Swapping side chains in a minibinder against FliE

The target is the bacterial flagellar hook-basal body complex protein FliE.

Target sequence: MSINNINGSRPPLSVRPPDTSQVSKAKDGFSELFDKTVNEVIKSQQQGEQAIYDLQSGKAQNLHEVMIAVEQADLSLRMMVQLRNKALEAYNEIMKMNI

Starting binder: PPRLSPRRRLRRRLRLLRPHYRAVRRFLRKSQAAVAAAKGDPEALVAILKAMIPRLKGFDAEKKALMQ

The structures here are computed rather than measured, so every effect on binding is a prediction.

Q: The starting binder is the first working design. What does R25Q, in its first helix, do?

A: Binding is expected to stay about the same. R25 lies against the target's I42, Q45 and Q46, with a hydrogen bond to Q46 and a salt bridge to E49. The shorter, neutral glutamine loses I42 and the Q46 bond but hydrogen-bonds to E49, which may compensate. R25 stays.

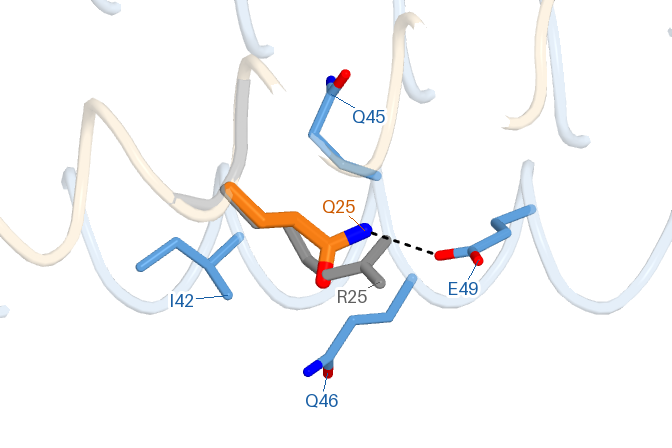
R25Q near the target's I42, Q45, Q46 and E49, with the old side chain gray, the new one orange and target residues blue. Dashes in these pictures mark polar contacts in a single prediction; only those that persist from model to model count as bonds in the text.

Q: How does a design fare with Y21H in the first helix and K63G in the second?

A: The pair is expected to hurt badly. Y21 spreads its ring across the target's Q45, G48, E49, I52 and A73, whereas the smaller histidine meets G48 and V70 and hydrogen-bonds to the E49 backbone. Glycine removes K63's salt bridge to the target's D74 and may loosen the helix. Either swap could be responsible, and neither is kept.

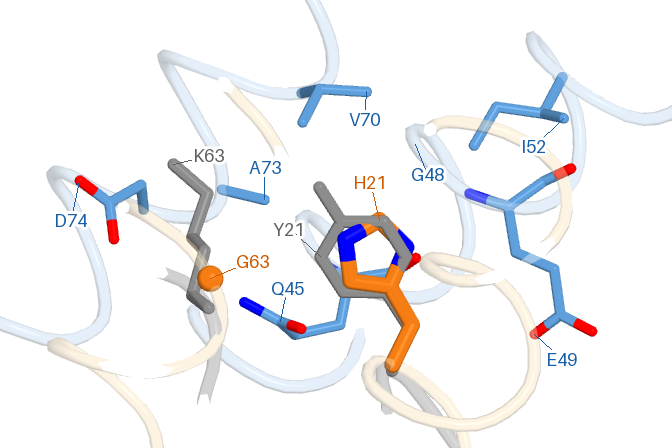
Y21H and K63G with the target's Q45, G48, E49, I52, V70, A73 and D74.

Q: What if Y21H comes with K39E, in the binder's loop?

A: This design is expected to hurt binding. H21 touches the target's G48 and bonds to the E49 backbone, while the binder's L17 loses the target's I52. K39 has no steady partner, but glutamate brings a negative charge near the target's D28. Repulsion or thinner packing could explain the result. Both swaps are dropped.

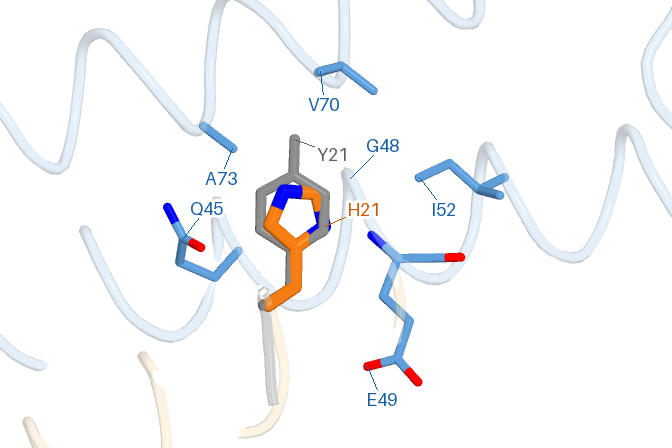
Y21H beside the target's Q45, G48, E49, I52, V70 and A73.

Q: What comes of V46I, in the second helix?

A: Little change is predicted. Valine already rests on the target's Y91, and the slightly larger isoleucine also reaches L88. Both side chains suit this hydrophobic patch, but the extra carbon brings no clear gain, so V46 remains.

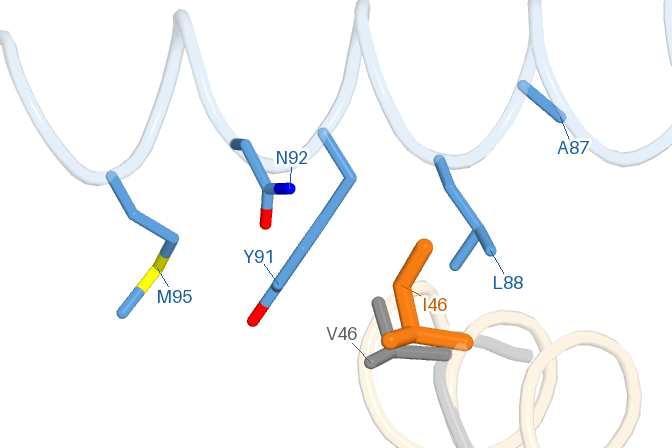
V46I among the target's A87, L88, Y91, N92 and M95.

Q: The next design has a swap in each helix, L14E and L49M. How does it do?

A: It is expected to hurt a great deal. L14 nestles against the target's I52 and M67, and glutamate retains only I52. At binder position 49, methionine trades the target's R84 and A87 for F30. The binder's R18 also loses its hydrogen bond to the target's Q56. A charge on a hydrophobic surface is a plausible cause, though this design cannot separate the swaps. Neither carries forward.

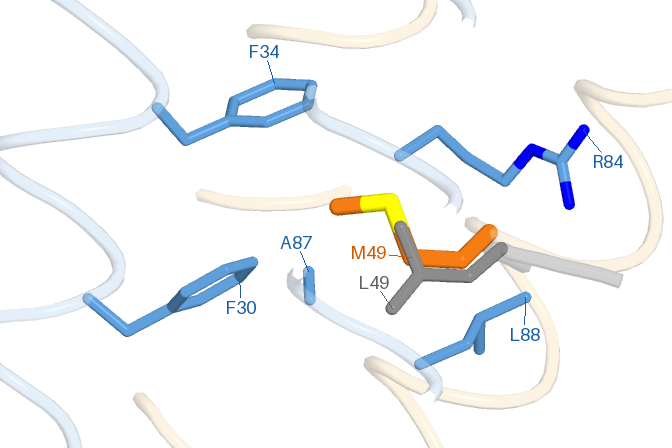
L49M with the target's F30, F34, R84, A87 and L88.

Q: What is the effect of G40D, in the loop?

A: It is expected to be neutral. Glycine and aspartate alike only graze the target's K27, so the new acid finds no firm partner. The binder's K63 loses its salt bridge to the target's D74, which suggests that this bridge is dispensable. G40 stays.

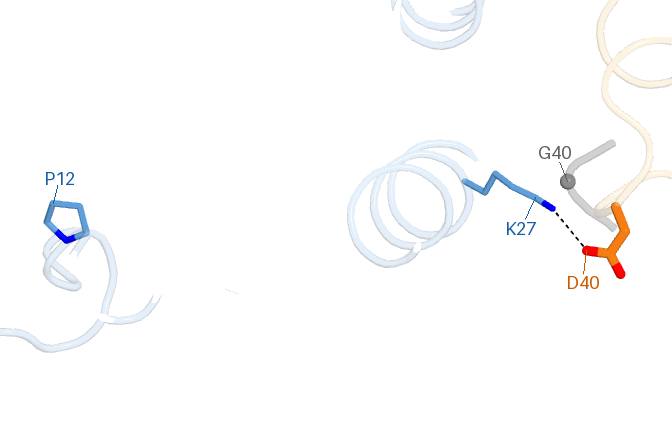
G40D near the target's P12 and K27.

Q: What happens with L10F and S31T, both in the first helix?

A: Predicted binding is much as before. Phenylalanine covers the same hydrophobic target residues as leucine, L63 and M67. Threonine, with its extra methyl group, meets the target's F34 more fully than serine does, but the binder's L14 loses the target's M67. Gains and losses may cancel, and the working design is unchanged.

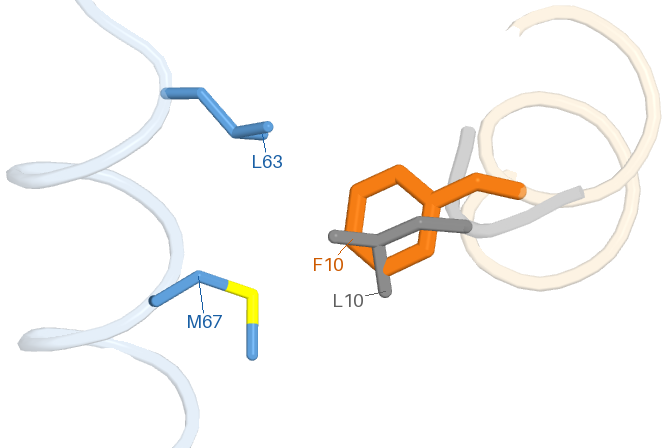
L10F against the target's L63 and M67.

Q: How does D60R, a charge reversal in the second helix, turn out?

A: This swap is expected to help. D60 has no steady target contact, while the long arginine lies along the target's L77 and R78. The added packing may outweigh both the like charge of R78 and the loss of the binder's K63 bridge to D74. Removing an acid near the target's D74 could also contribute. D60R enters the working design.

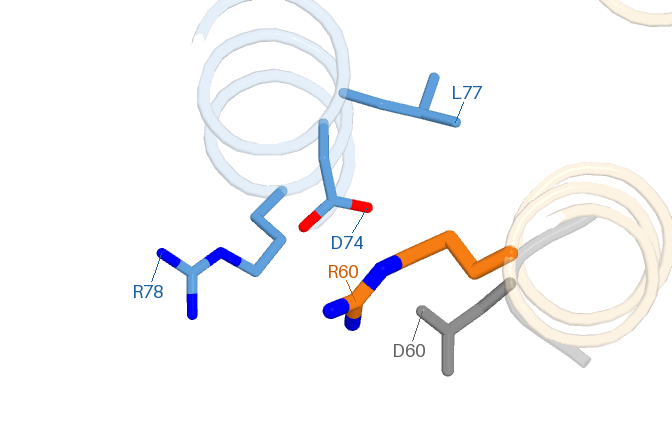
D60R alongside the target's D74, L77 and R78.

Q: With R60 in place, what do Y21H and the second-helix swap I53G do?

A: Together they are expected to help. Histidine covers less than tyrosine, touching the target's G48 and E49 and bonding to the E49 backbone. I53 leans on the target's R84, which glycine only brushes, and the backbone of the binder's L49 now hydrogen-bonds to R84. The binder's M67 also meets the target's M67.

Removing isoleucine's bulk may let the second helix settle closer. Y21H appears in both poorer and better designs, so its effect is unresolved, and neither swap can take sole credit. Both join the working design.

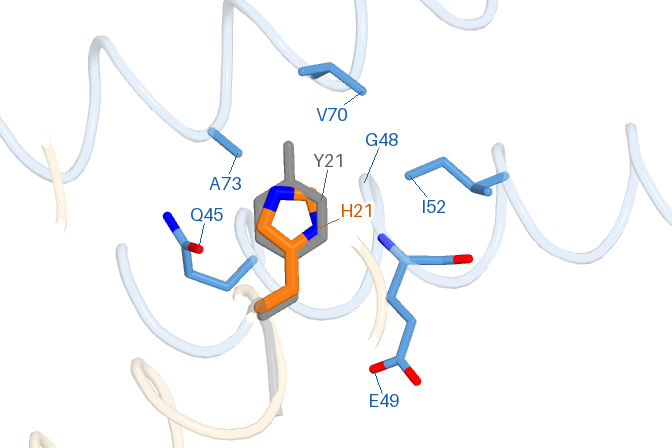
Y21H with the target's Q45, G48, E49, I52, V70 and A73.

Q: What follows from the neighboring first-helix swaps H21L and R22N?

A: No real difference is expected. Leucine keeps histidine's contacts with the target's G48 and E49 but cannot form the hydrogen bond. Asparagine gives up R22's salt bridge to E49, while the binder's L17 regains the target's I52. Neither polar link seems essential here, perhaps because packing compensates. H21 and R22 remain.

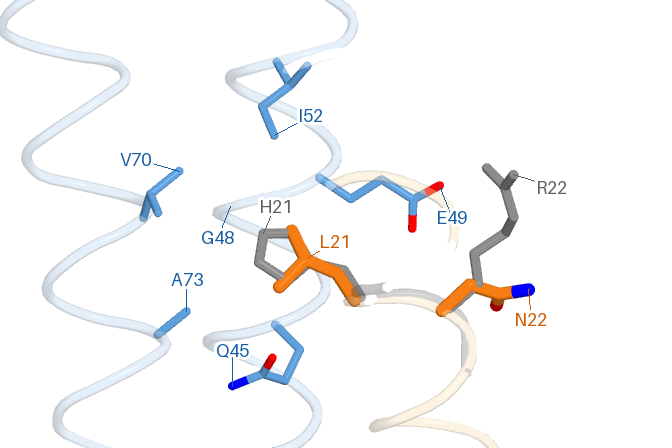
H21L and R22N near the target's Q45, G48, E49, I52, V70 and A73.

Q: How does a design with S31M and R60H compare?

A: It comes out about level in predicted binding. Methionine, like serine, only skims the target's F34. In the working design, R60 now forms a salt bridge to the target's D74 besides lying along L77 and R78. Histidine offers just a hydrogen bond to D74 but avoids arginine's clash of charges with R78, possibly an even trade. Neither swap is adopted.

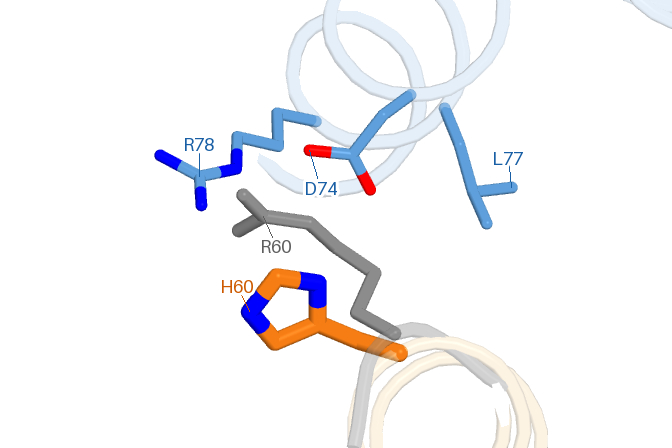
R60H beside the target's D74, L77 and R78.

Q: What does R25K do in the first helix?

A: Binding is expected to hold steady. Lysine is also long and positive, and it preserves the contacts with the target's I42, Q45 and Q46 and the salt bridge to E49. Given the glutamine result, this position seems to accept several long polar side chains. R25 is retained.

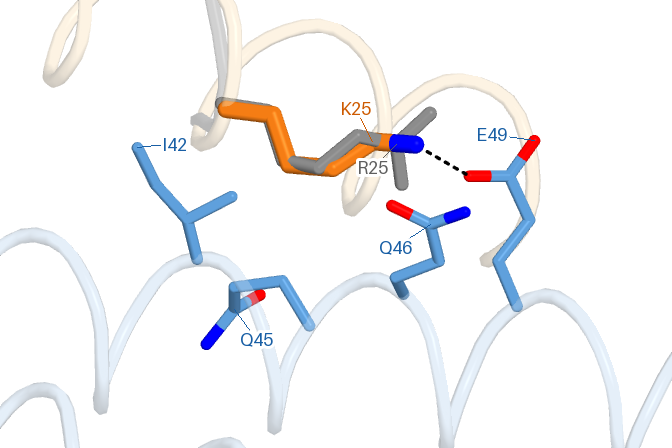
R25K with the target's I42, Q45, Q46 and E49.

Q: And E43L, early in the second helix?

A: The predicted effect is negligible. Glutamate makes only glancing contact with the target's Y91, and leucine finds no steady partner. A hydrophobic side chain presumably adds little where it has nothing to cover. E43 stays.

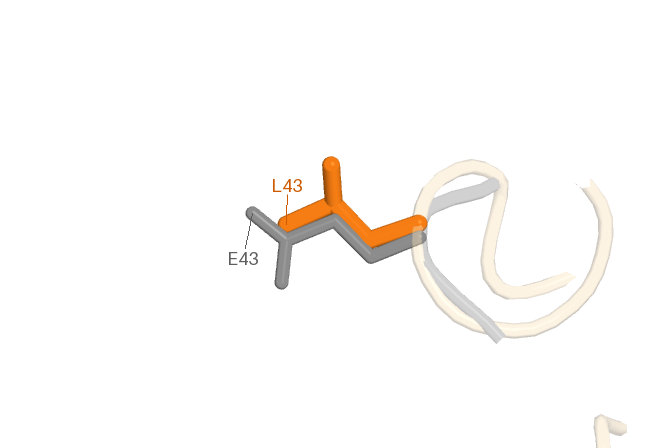
E43L, with no target residue close enough to be drawn.

Q: What about K50W with L56H, both in the second helix?

A: These swaps are expected to hurt severely. In the working design, K50 rests on the target's L88 and its backbone hydrogen-bonds to R84, while L56 fits against the target's M80 and V81. The variant cannot be placed reliably on the target, so its contacts are unknown. Tryptophan may be too bulky, or histidine too polar for that hydrophobic patch. Both are discarded.

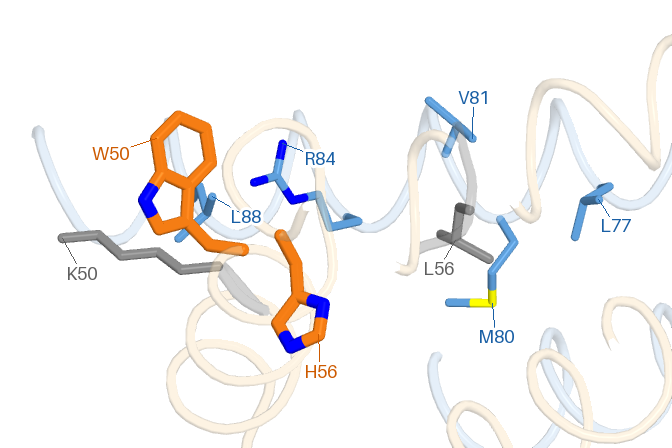
K50W and L56H, laid onto the earlier design's pose, with the target's L77, M80, V81, R84 and L88.

Q: How does R25K fare alongside R7P, near the start of the first helix?

A: The pair is expected to make little difference. R7 just brushes the target's L63, and proline has no steady contact. Proline often breaks helices but is more easily accommodated near their beginning. K25 keeps arginine's contacts, including the salt bridge to the target's E49, and adds a hydrogen bond to Q46. The working design stands.

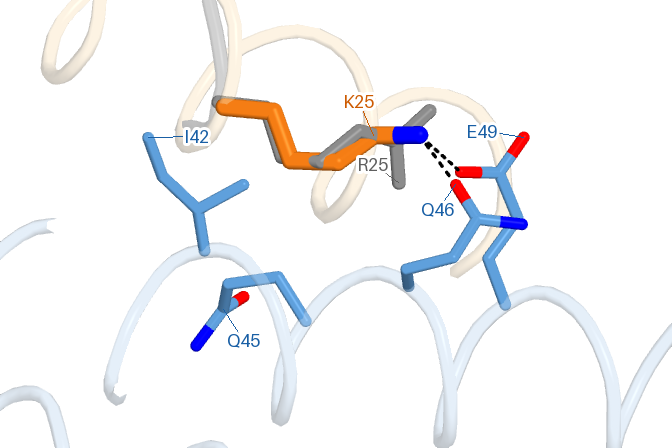
R25K next to the target's I42, Q45, Q46 and E49.

Q: What does L49M do on its own?

A: Expected binding is essentially unchanged. Flexible, hydrophobic methionine keeps leucine's contacts with the target's F30, R84, A87 and L88, along with the backbone bond to R84. It also reaches F34, while the binder's L28 loses the target's M80. This points toward L14E as the cause of the earlier loss, although the working design has changed since then. L49 stays.

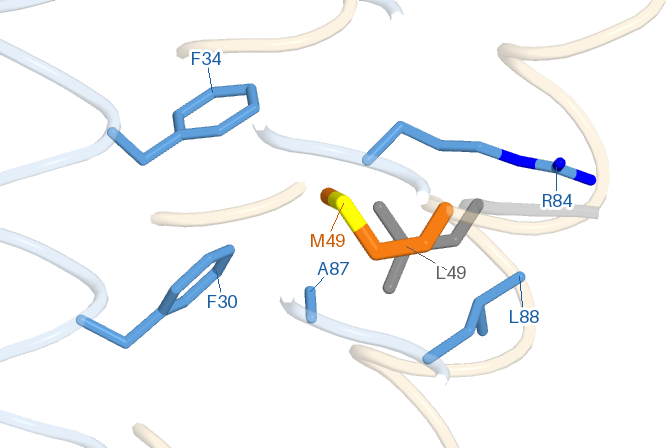
L49M among the target's F30, F34, R84, A87 and L88.

The best design overall carries Y21H, I53G and D60R, and is predicted to bind far better than the starting binder, with a confidently modeled interface.

Final binder: PPRLSPRRRLRRRLRLLRPHHRAVRRFLRKSQAAVAAAKGDPEALVAILKAMGPRLKGFRAEKKALMQ

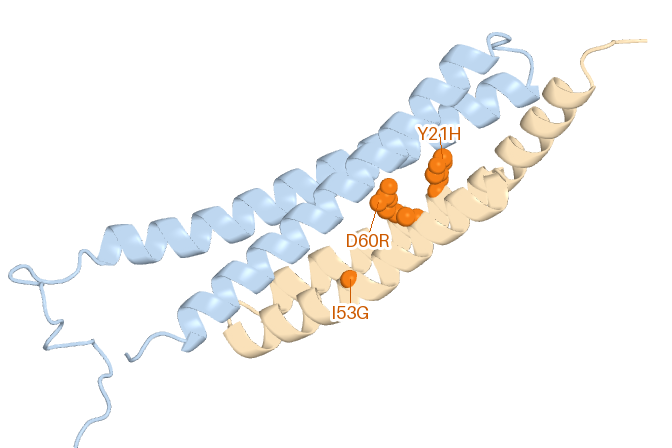
The whole final complex, with the target pale blue, the binder pale orange and side chains that differ from the start as orange spheres.

Against FliE, the predictions favor hydrophobic side chains along both binder helices. In the first, L10 and L14 cover the target's I52, L63, V66 and M67, and L28 covers V41, I42 and M80. In the second, V46, L49, M52 and L56 span the target's F30, F34, M80, V81, A87, L88 and Y91. Other hydrophobic residues are tolerated at binder positions 10, 46 and 49 without a predicted gain.

Long polar or positive side chains suit the target's acidic spots. The binder's R18, R22 and R25 surround the target's E49, though positions 22 and 25 can each spare their charge. At binder position 60, the predictions prefer arginine to aspartate beside the target's D74, L77 and R78, and histidine appears acceptable. Glycine at binder position 53, facing the target's R84, is favored in combination with H21.

The predictions argue against an acid at binder position 14, and against tryptophan at 50 combined with histidine at 56. Glutamate at 39 and glycine at 63 also deserve caution. All these warnings come from paired swaps, so the individual causes remain inferences.